# Designing an antibody Fv against a TusA family sulfurtransferase

Target, a sulfurtransferase TusA family protein from Thermoprotei: MSSEKKRFTIDLEKEAVTCGGVVAAILTNLKRVKPGEELYVKAGEDQIKELNEILDLLNRHEIIKIITKYSDREYILMRLK

Starting Fv, numbered sequentially along each chain: VH: QVQLVQSGAEVKKPGSSVKVSCKASGGTSSLGQASWVRQAPGQGLEWMGWIDPGLGLTNYAQKFQGRVIITADESSNTAYMELNSLKSEDTAVYYCAKFKNEKVGGLYFPLNQFLVIWGQGTMVTVSS VL: DIVLTQTPLSLPVSLGDQASISCRSSQSLLSSDGNTYLHWYLQKPGQSPKLLIYKVSNRYSGVPDRFSGSGSGTDFTLKISRVEAEDLGVYFCSQITSLSKATFGAGTKLELK

Predicted complex (target, then binder):
Amino acid sequence: MSSEKKRFTIDLEKEAVTCGGVVAAILTNLKRVKPGEELYVKAGEDQIKELNEILDLLNRHEIIKIITKYSDREYILMRLK
Amino acid sequence: QVQLVQSGAEVKKPGSSVKVSCKASGGTSSLGQASWVRQAPGQGLEWMGWIDPGLGLTNYAQKFQGRVIITADESSNTAYMELNSLKSEDTAVYYCAKFKNEKVGGLYFPLNQFLVIWGQGTMVTVSS
Amino acid sequence: DIVLTQTPLSLPVSLGDQASISCRSSQSLLSSDGNTYLHWYLQKPGQSPKLLIYKVSNRYSGVPDRFSGSGSGTDFTLKISRVEAEDLGVYFCSQITSLSKATFGAGTKLELK
Repeated sequence: MSSEKKRFTIDLEKEAVTCGGVVAAILTNLKRVKPGEELYVKAGEDQIKELNEILDLLNRHEIIKIITKYSDREYILMRLK
Repeated sequence: QVQLVQSGAEVKKPGSSVKVSCKASGGTSSLGQASWVRQAPGQGLEWMGWIDPGLGLTNYAQKFQGRVIITADESSNTAYMELNSLKSEDTAVYYCAKFKNEKVGGLYFPLNQFLVIWGQGTMVTVSS
Repeated sequence: DIVLTQTPLSLPVSLGDQASISCRSSQSLLSSDGNTYLHWYLQKPGQSPKLLIYKVSNRYSGVPDRFSGSGSGTDFTLKISRVEAEDLGVYFCSQITSLSKATFGAGTKLELK
């Protein structure tokens, strides 16, 4: 294993359009991320509300935890289960 | 063509619980996301909640928080809705419904989030 | 919570009439992906709802072209250019949020005069 953790990236301004929305983009990508792996998420300004809602739901279910919050639009998450 | 087949009608007393099943058949993929919607006699449609079985993620309508439990068994392609502490106003037809599930680029996408596949409905009557 | 208000609740028609059904949302239904997730269903007695129109104006497979949807923001309309007997029943508008939470209008009963 390299010193860098495996980290998946989601650019929601691009992927939400192709995936049918912010929630769909996040859930689809999370299914590729194994427990213990990380997910970098970047969102547009108009996506903040939807991003907060899905992250809150995933966190309350203990599916993810927030490792780093760079801003209201930019996070590193870890898949827990 | 995917079909959703629900368990049979039930008659329940107030204070009891009901668990309705919804089996997906005729398709080739996993159950996918599923929603539960109810309709009281002569009334409109009321969303109860939904599940993503791949993640074990649920979201419930506030009205049903604490009373509803939605689960899924991916191995049998079956979703379940359990409603506890039944009241007479819970008398309704209960539907399971699914989004259109299409793969894009090898990934599973609910490209248009609309309920298109509906079960036949399960009448639950709550009376003393 | 989003509220969908349908008008009218009952719409008596003669066969061949044009019918128009309104759905008004308490807040904008424009999603961050640029789509508006406002849908229309028809429910006939004893049957499950059937999808007619998705995302405001798109006819679902097998839906006749006499059905059309329009609108934006908070105001939406379903039109039937020439009502046929098979079109009778209750029409619901519905919206679905990014968390897959659905809301339905109260319904509009399209019925013969």

All structures and effects of sequence changes described here come from computational prediction rather than measurement.

## Step 1: VH 57, VL 98 and VL 99

VH leucine 57 changes to isoleucine, VL serine 98 to glycine and VL leucine 99 to phenylalanine. Predicted affinity falls far below that of the starting design, which remains the incumbent.

In CDR-H2, Leu57 nestles among target Leu27, Leu57, Leu58, His61 and Ile63. Isoleucine loses target Leu27 and Leu57, and neighboring VH Thr58 loses a hydrogen bond to target His61. In CDR-L3, Gly98 gives up serine's contact with target Glu50, while Phe99 keeps target Ile54 but trades Glu53 for Leu57. Any of the changes could be responsible.

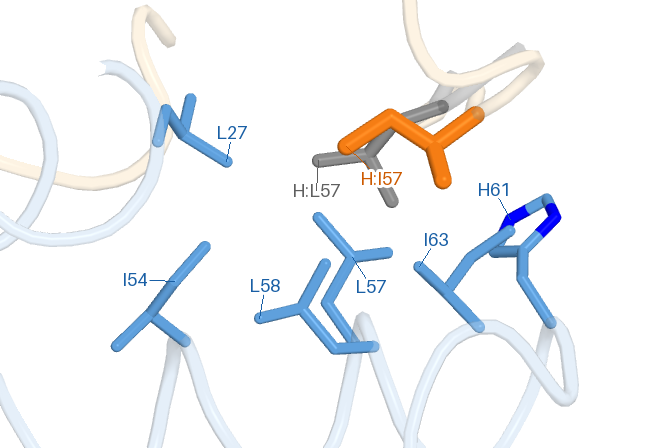
VH leucine 57 (gray) to isoleucine (orange), with target residues in blue, including Leu27, Leu57, Leu58, His61 and Ile63. Only one of the repeated predictions is pictured each time, with dashes for its possible hydrogen bonds; the description keeps to bonds found in a majority of the models.

## Step 2: VH 109

Changing VH phenylalanine 109 to tyrosine leaves computed binding about level, and the incumbent stays.

This CDR-H3 phenylalanine rests against target Cys19 and Thr28, whereas tyrosine only grazes Thr18. The original contacts apparently contribute little here.

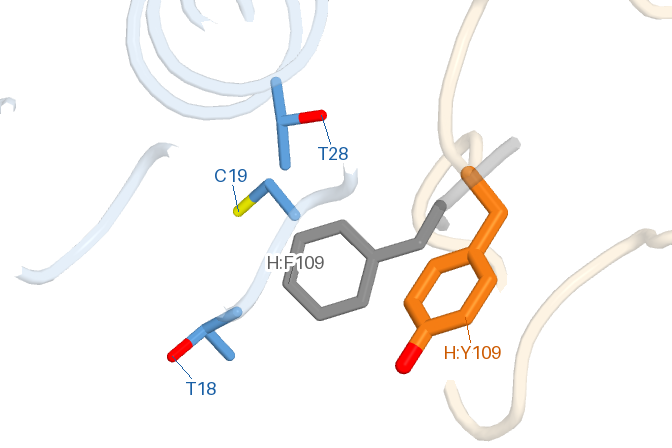
VH phenylalanine 109 to tyrosine, with target Thr18, Cys19 and Thr28.

## Step 3: VH 104

With VH valine 104 changed to isoleucine, predicted affinity is essentially unchanged. Valine is retained.

This CDR-H3 valine has no consistent contact with the target. Isoleucine's extra carbon brings it just to target Thr18, probably burying too little surface to matter.

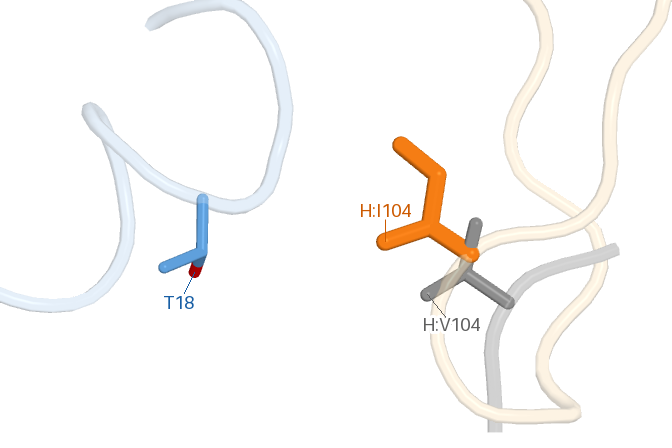
VH valine 104 to isoleucine, with target Thr18.

## Step 4: VH 58

The change of VH threonine 58 to serine is predicted to destabilize the complex and is dropped.

Threonine hydrogen-bonds to target His61 through both backbone and side chain, but serine keeps only the backbone bond. Both residues carry a hydroxyl, so threonine's methyl group may help hold it in a bonding orientation.

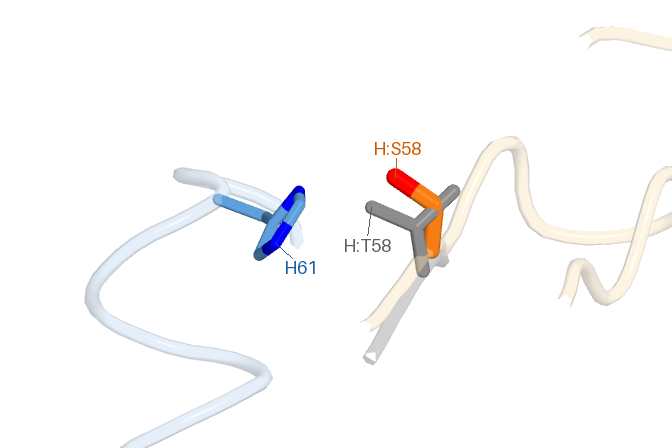
VH threonine 58 to serine, with target His61.

## Step 5: VH 57

VH leucine 57 changes to phenylalanine, and the variant underperforms the incumbent in silico by a wide margin.

The variant cannot be placed reliably on the target, so its contacts are unknown. The largely nonpolar patch around target Leu58 and Ile63 plausibly selects for leucine's shape, which a flat, bulky ring does not reproduce.

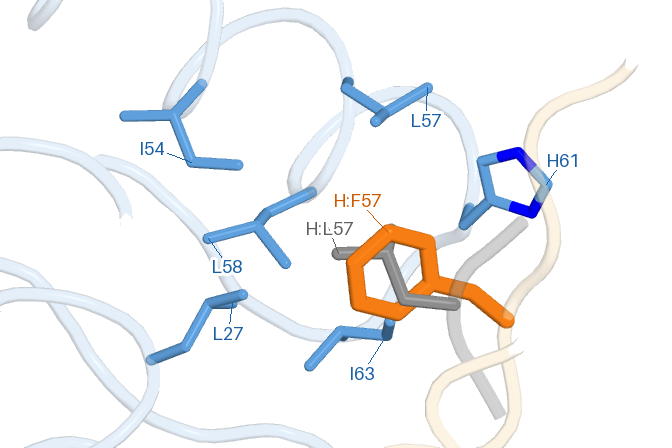
VH leucine 57 to phenylalanine, with target Leu27, Ile54, Leu57, Leu58, His61 and Ile63.

## Step 6: VH 109

When VH phenylalanine 109 changes to methionine, computed binding holds steady. The incumbent is kept.

The flexible, nonpolar methionine preserves the contacts with target Cys19 and Thr28, suggesting that they do not require an aromatic ring.

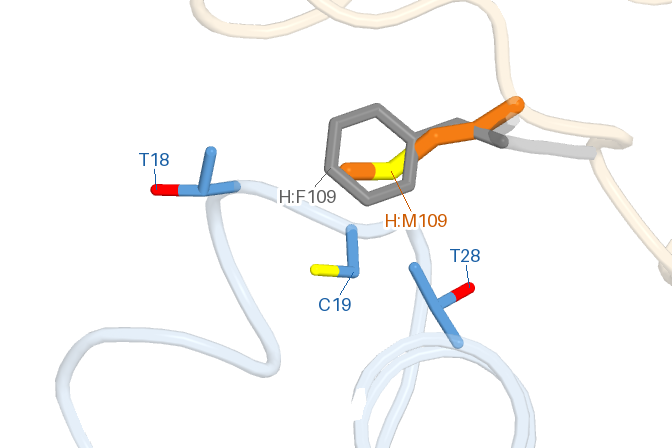
VH phenylalanine 109 to methionine, with target Thr18, Cys19 and Thr28.

## Step 7: VH 55, VH 58 and VL 98

This step changes VH leucine 55 to glutamine, VH threonine 58 to serine and VL serine 98 to threonine. Predicted affinity decreases sharply, and none is kept.

In the incumbent, CDR-H2 Leu55 lies against target Leu27 and Lys31. The variant has no dependable modelled position. Serine 58 is already unfavorable alone, and a polar amide beside target Leu27 may add to the cost, but the contributions cannot be separated.

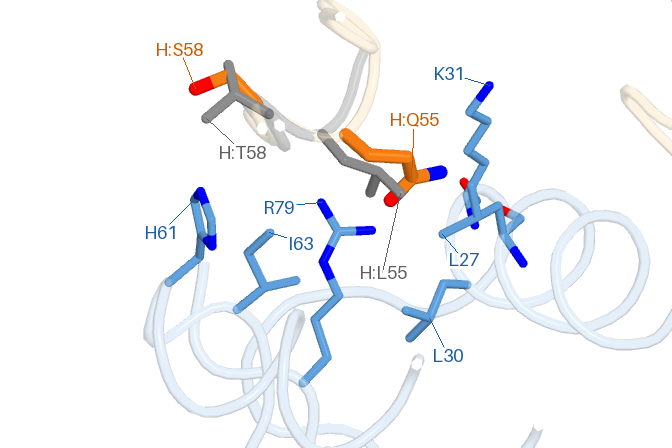
VH leucine 55 to glutamine and threonine 58 to serine, overlaid on the incumbent's pose, with target Leu27, Leu30, Lys31, His61, Ile63 and Arg79.

## Step 8: VH 55, VH 113 and VL 32

VH leucine 55 changes to aspartate, VH glutamine 113 to tyrosine and VL serine 32 to leucine. Computed binding goes down steeply, so the incumbent stands.

In CDR-L1, Ser32 touches target Asp46 and Gln47 and hydrogen-bonds to Glu50, a bond that leucine's side chain cannot make. Aspartate 55 would put a charge near target Leu27, and Gln113 in CDR-H3 originally just brushes target Gly20. With the variant's placement uncertain, these possible causes remain unresolved.

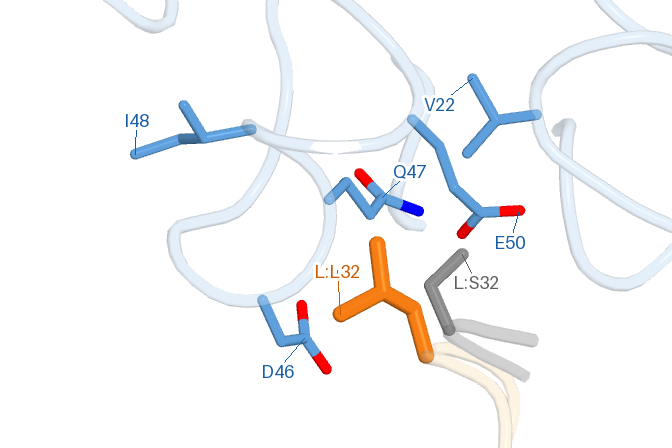
VL serine 32 to leucine, overlaid on the incumbent's pose, with target Val22, Asp46, Gln47, Ile48 and Glu50.

## Step 9: VH 55, VH 56 and VL 98

The changes are VH leucine 55 to glutamine, VH glycine 56 to alanine and VL serine 98 to tyrosine. Together they are predicted to destabilize the complex severely and are discarded.

Again, no trustworthy binding geometry emerges. Gly56 only skims target His61, but glycine may permit a CDR-H2 turn that alanine strains. Losing the nonpolar Leu55 or crowding target Glu50 with tyrosine could also matter.

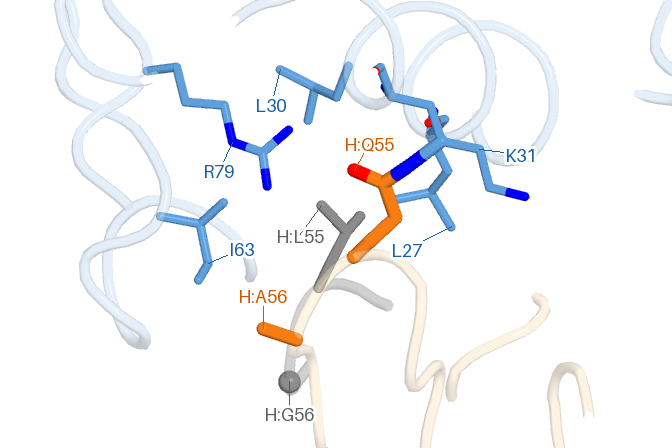
VH leucine 55 to glutamine and glycine 56 to alanine, with target Leu27, Leu30, Lys31, Ile63 and Arg79.

## Step 10: VH 55

Changing VH leucine 55 to tyrosine gives a much lower predicted affinity. Leucine stays.

The new contacts cannot be established, but this single change shows that the position is sensitive. A compact aliphatic side chain probably suits target Leu27 and the hydrocarbon stem of Lys31 better than a large polar ring.

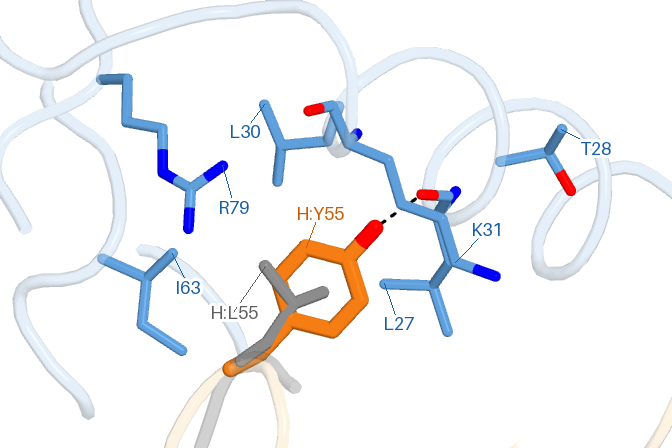
VH leucine 55 to tyrosine, with target Leu27, Thr28, Leu30, Lys31, Ile63 and Arg79.

## Step 11: VH 57

With VH leucine 57 changed to glycine, the design underperforms badly in silico and is set aside.

Its placement on the target is unresolved. Glycine removes the side chain that covers the patch around target Leu58 and Ile63, and may loosen the loop. Together with step 5, this suggests a close requirement for size and shape.

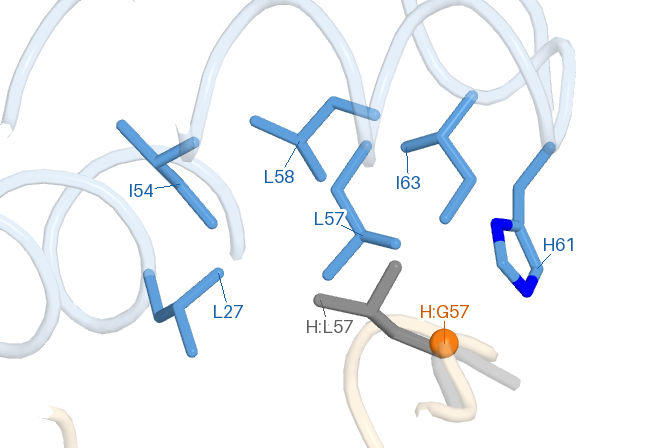
VH leucine 57 to glycine, overlaid on the incumbent's pose, with target Leu27, Ile54, Leu57, Leu58, His61 and Ile63.

## Step 12: VL 100

VL serine 100 changes to phenylalanine. Predicted affinity increases, and this variant becomes the incumbent.

The CDR-L3 serine makes no lasting contact, whereas the ring reaches target Val23 on a helix. VH Leu111 also gains contact with target Cys19. The likely benefit is burial of nonpolar surface from a position with no interaction to lose.

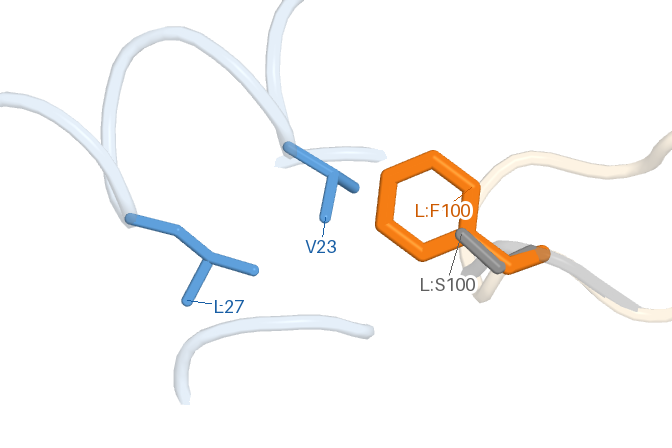
VL serine 100 to phenylalanine, with target Val23 and Leu27.

## Step 13: VH 109

On the new incumbent, VH phenylalanine 109 changes to tyrosine. Computed binding is about the same, and the change is not adopted.

Phenylalanine now contacts only target Thr28. Tyrosine adds Cys19, but its hydroxyl finds no hydrogen-bond partner on the target. As in step 2, contacts here shift with little consequence.

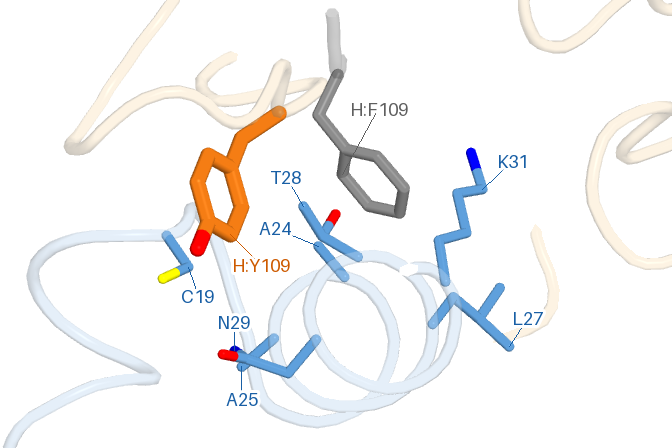
VH phenylalanine 109 to tyrosine, with target residues including Cys19, Ala25, Thr28 and Asn29.

## Step 14: VH 101, VH 104 and VH 109

Within CDR-H3, asparagine 101 changes to tyrosine, valine 104 to isoleucine and phenylalanine 109 to tyrosine. The combination outperforms the incumbent in silico, and all three changes carry forward.

Tyr109 now lies against target Cys19, Ala25 and Thr28 and hydrogen-bonds to Asn29, while the backbone of VH Tyr108 bonds to target Thr28. VH Trp50 switches from target Leu27 to Leu57, and VH Leu57 also leaves target Leu27. Position 104 still only grazes target Thr18, and position 101 makes no steady contact.

The changes at 104 and 109 are each neutral alone in earlier steps. Tyr101 might help shape the loop, but it is never tested separately, so the gain belongs to the combination.

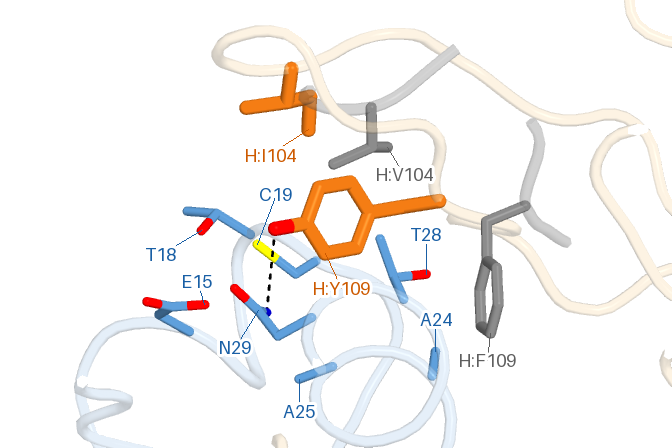
VH phenylalanine 109 to tyrosine and valine 104 to isoleucine, with target residues including Thr18, Cys19, Ala25, Thr28 and Asn29.

## Step 15: VH 57, VH 107 and VH 109

In VH, leucine 57 changes to methionine, leucine 107 to isoleucine and tyrosine 109 to leucine. Predicted affinity is far lower, and the incumbent remains.

The Fv shifts on the target. Met57 gains target Leu27 but loses Leu58, and Ile107 trades target Arg32 for Leu27 and Lys31. Leu109 moves to target Ala24 and Leu27, giving up the bond to Asn29. The salt bridge from VH Asp52 to target Lys31 disappears. VH Asn59 gains a hydrogen bond to target Arg60, but this evidently does not compensate.

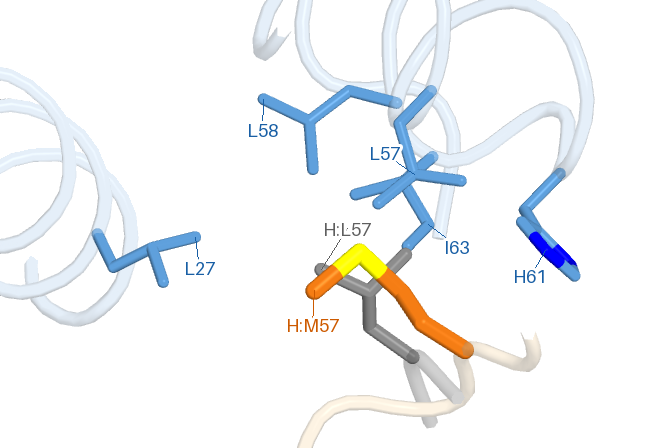
VH leucine 57 to methionine, with target Leu27, Leu57, Leu58, His61 and Ile63.

## Step 16: VH 32, VH 55 and VH 107

In VH, glycine 32 changes to aspartate, leucine 55 to tyrosine and leucine 107 to asparagine. Computed binding goes down markedly, and the changes are rejected.

Tyr55 keeps leucine's contacts with target Leu27, Leu30 and Lys31, reaches Ile63 and Arg79, and hydrogen-bonds to the target backbone. Yet VH Asp52 loses its salt bridge to target Lys31, and Asp32 in CDR-H1 supplies no replacement. Asn107 loses target Arg32 and scarcely reaches Thr28. Tyrosine 55 may disturb its neighbors, consistent with step 10, although the other changes could share the blame.

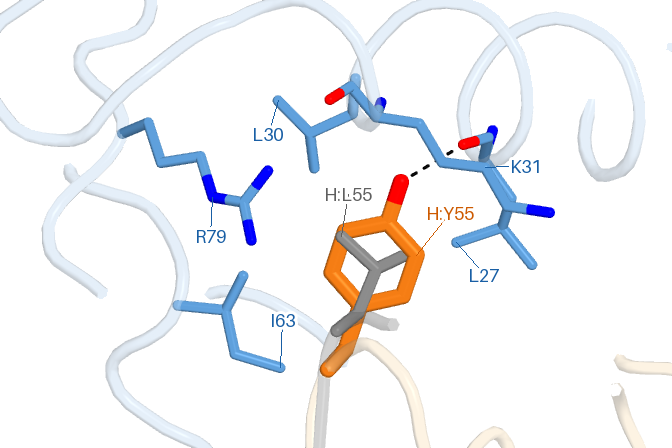
VH leucine 55 to tyrosine, with target Leu27, Leu30, Lys31, Ile63 and Arg79.

## The resulting design

The best design is that of step 14, carrying VL Phe100 and VH Tyr101, Ile104 and Tyr109. Its interface is modelled with confidence, and its predicted affinity is much higher than that of the starting Fv.

Final sequence: VH: QVQLVQSGAEVKKPGSSVKVSCKASGGTSSLGQASWVRQAPGQGLEWMGWIDPGLGLTNYAQKFQGRVIITADESSNTAYMELNSLKSEDTAVYYCAKFKYEKIGGLYYPLNQFLVIWGQGTMVTVSS VL: DIVLTQTPLSLPVSLGDQASISCRSSQSLLSSDGNTYLHWYLQKPGQSPKLLIYKVSNRYSGVPDRFSGSGSGTDFTLKISRVEAEDLGVYFCSQITSLFKATFGAGTKLELK

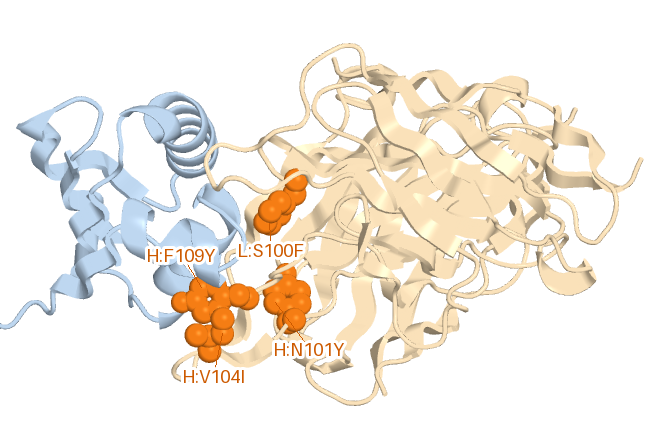
The final complex, with the target in pale blue, the Fv in pale orange and side chains that differ from the start as orange spheres.

## What the target wants from a binder

The predictions favor keeping CDR-H2 intact: leucine at VH 55 against target Leu27, Leu30 and Lys31, leucine at VH 57 against target Leu57, Leu58, His61 and Ile63, and threonine at VH 58 bonding to target His61. The salt bridge from VH Asp52 to target Lys31 also appears worth preserving, although it is never tested directly.

They also favor a large nonpolar side chain at VL 100 to cover target Val23 and Ala24. VH 109 is more tolerant, accepting phenylalanine, methionine or tyrosine, with tyrosine bonding to target Asn29 in the design that also has VH Tyr101 and Ile104. Near target Glu50 and Glu53, the best design retains small hydrogen-bonding serines at VL 32 and 98, but their replacements are tested only in combinations.

The clearest things to avoid, according to the predictions, are aromatic rings at VH 55 or 57, glycine at VH 57 and serine at VH 58. Polar replacements at VH 55 are also suspect, and added contacts are unlikely to help if they displace the interactions that anchor CDR-H2.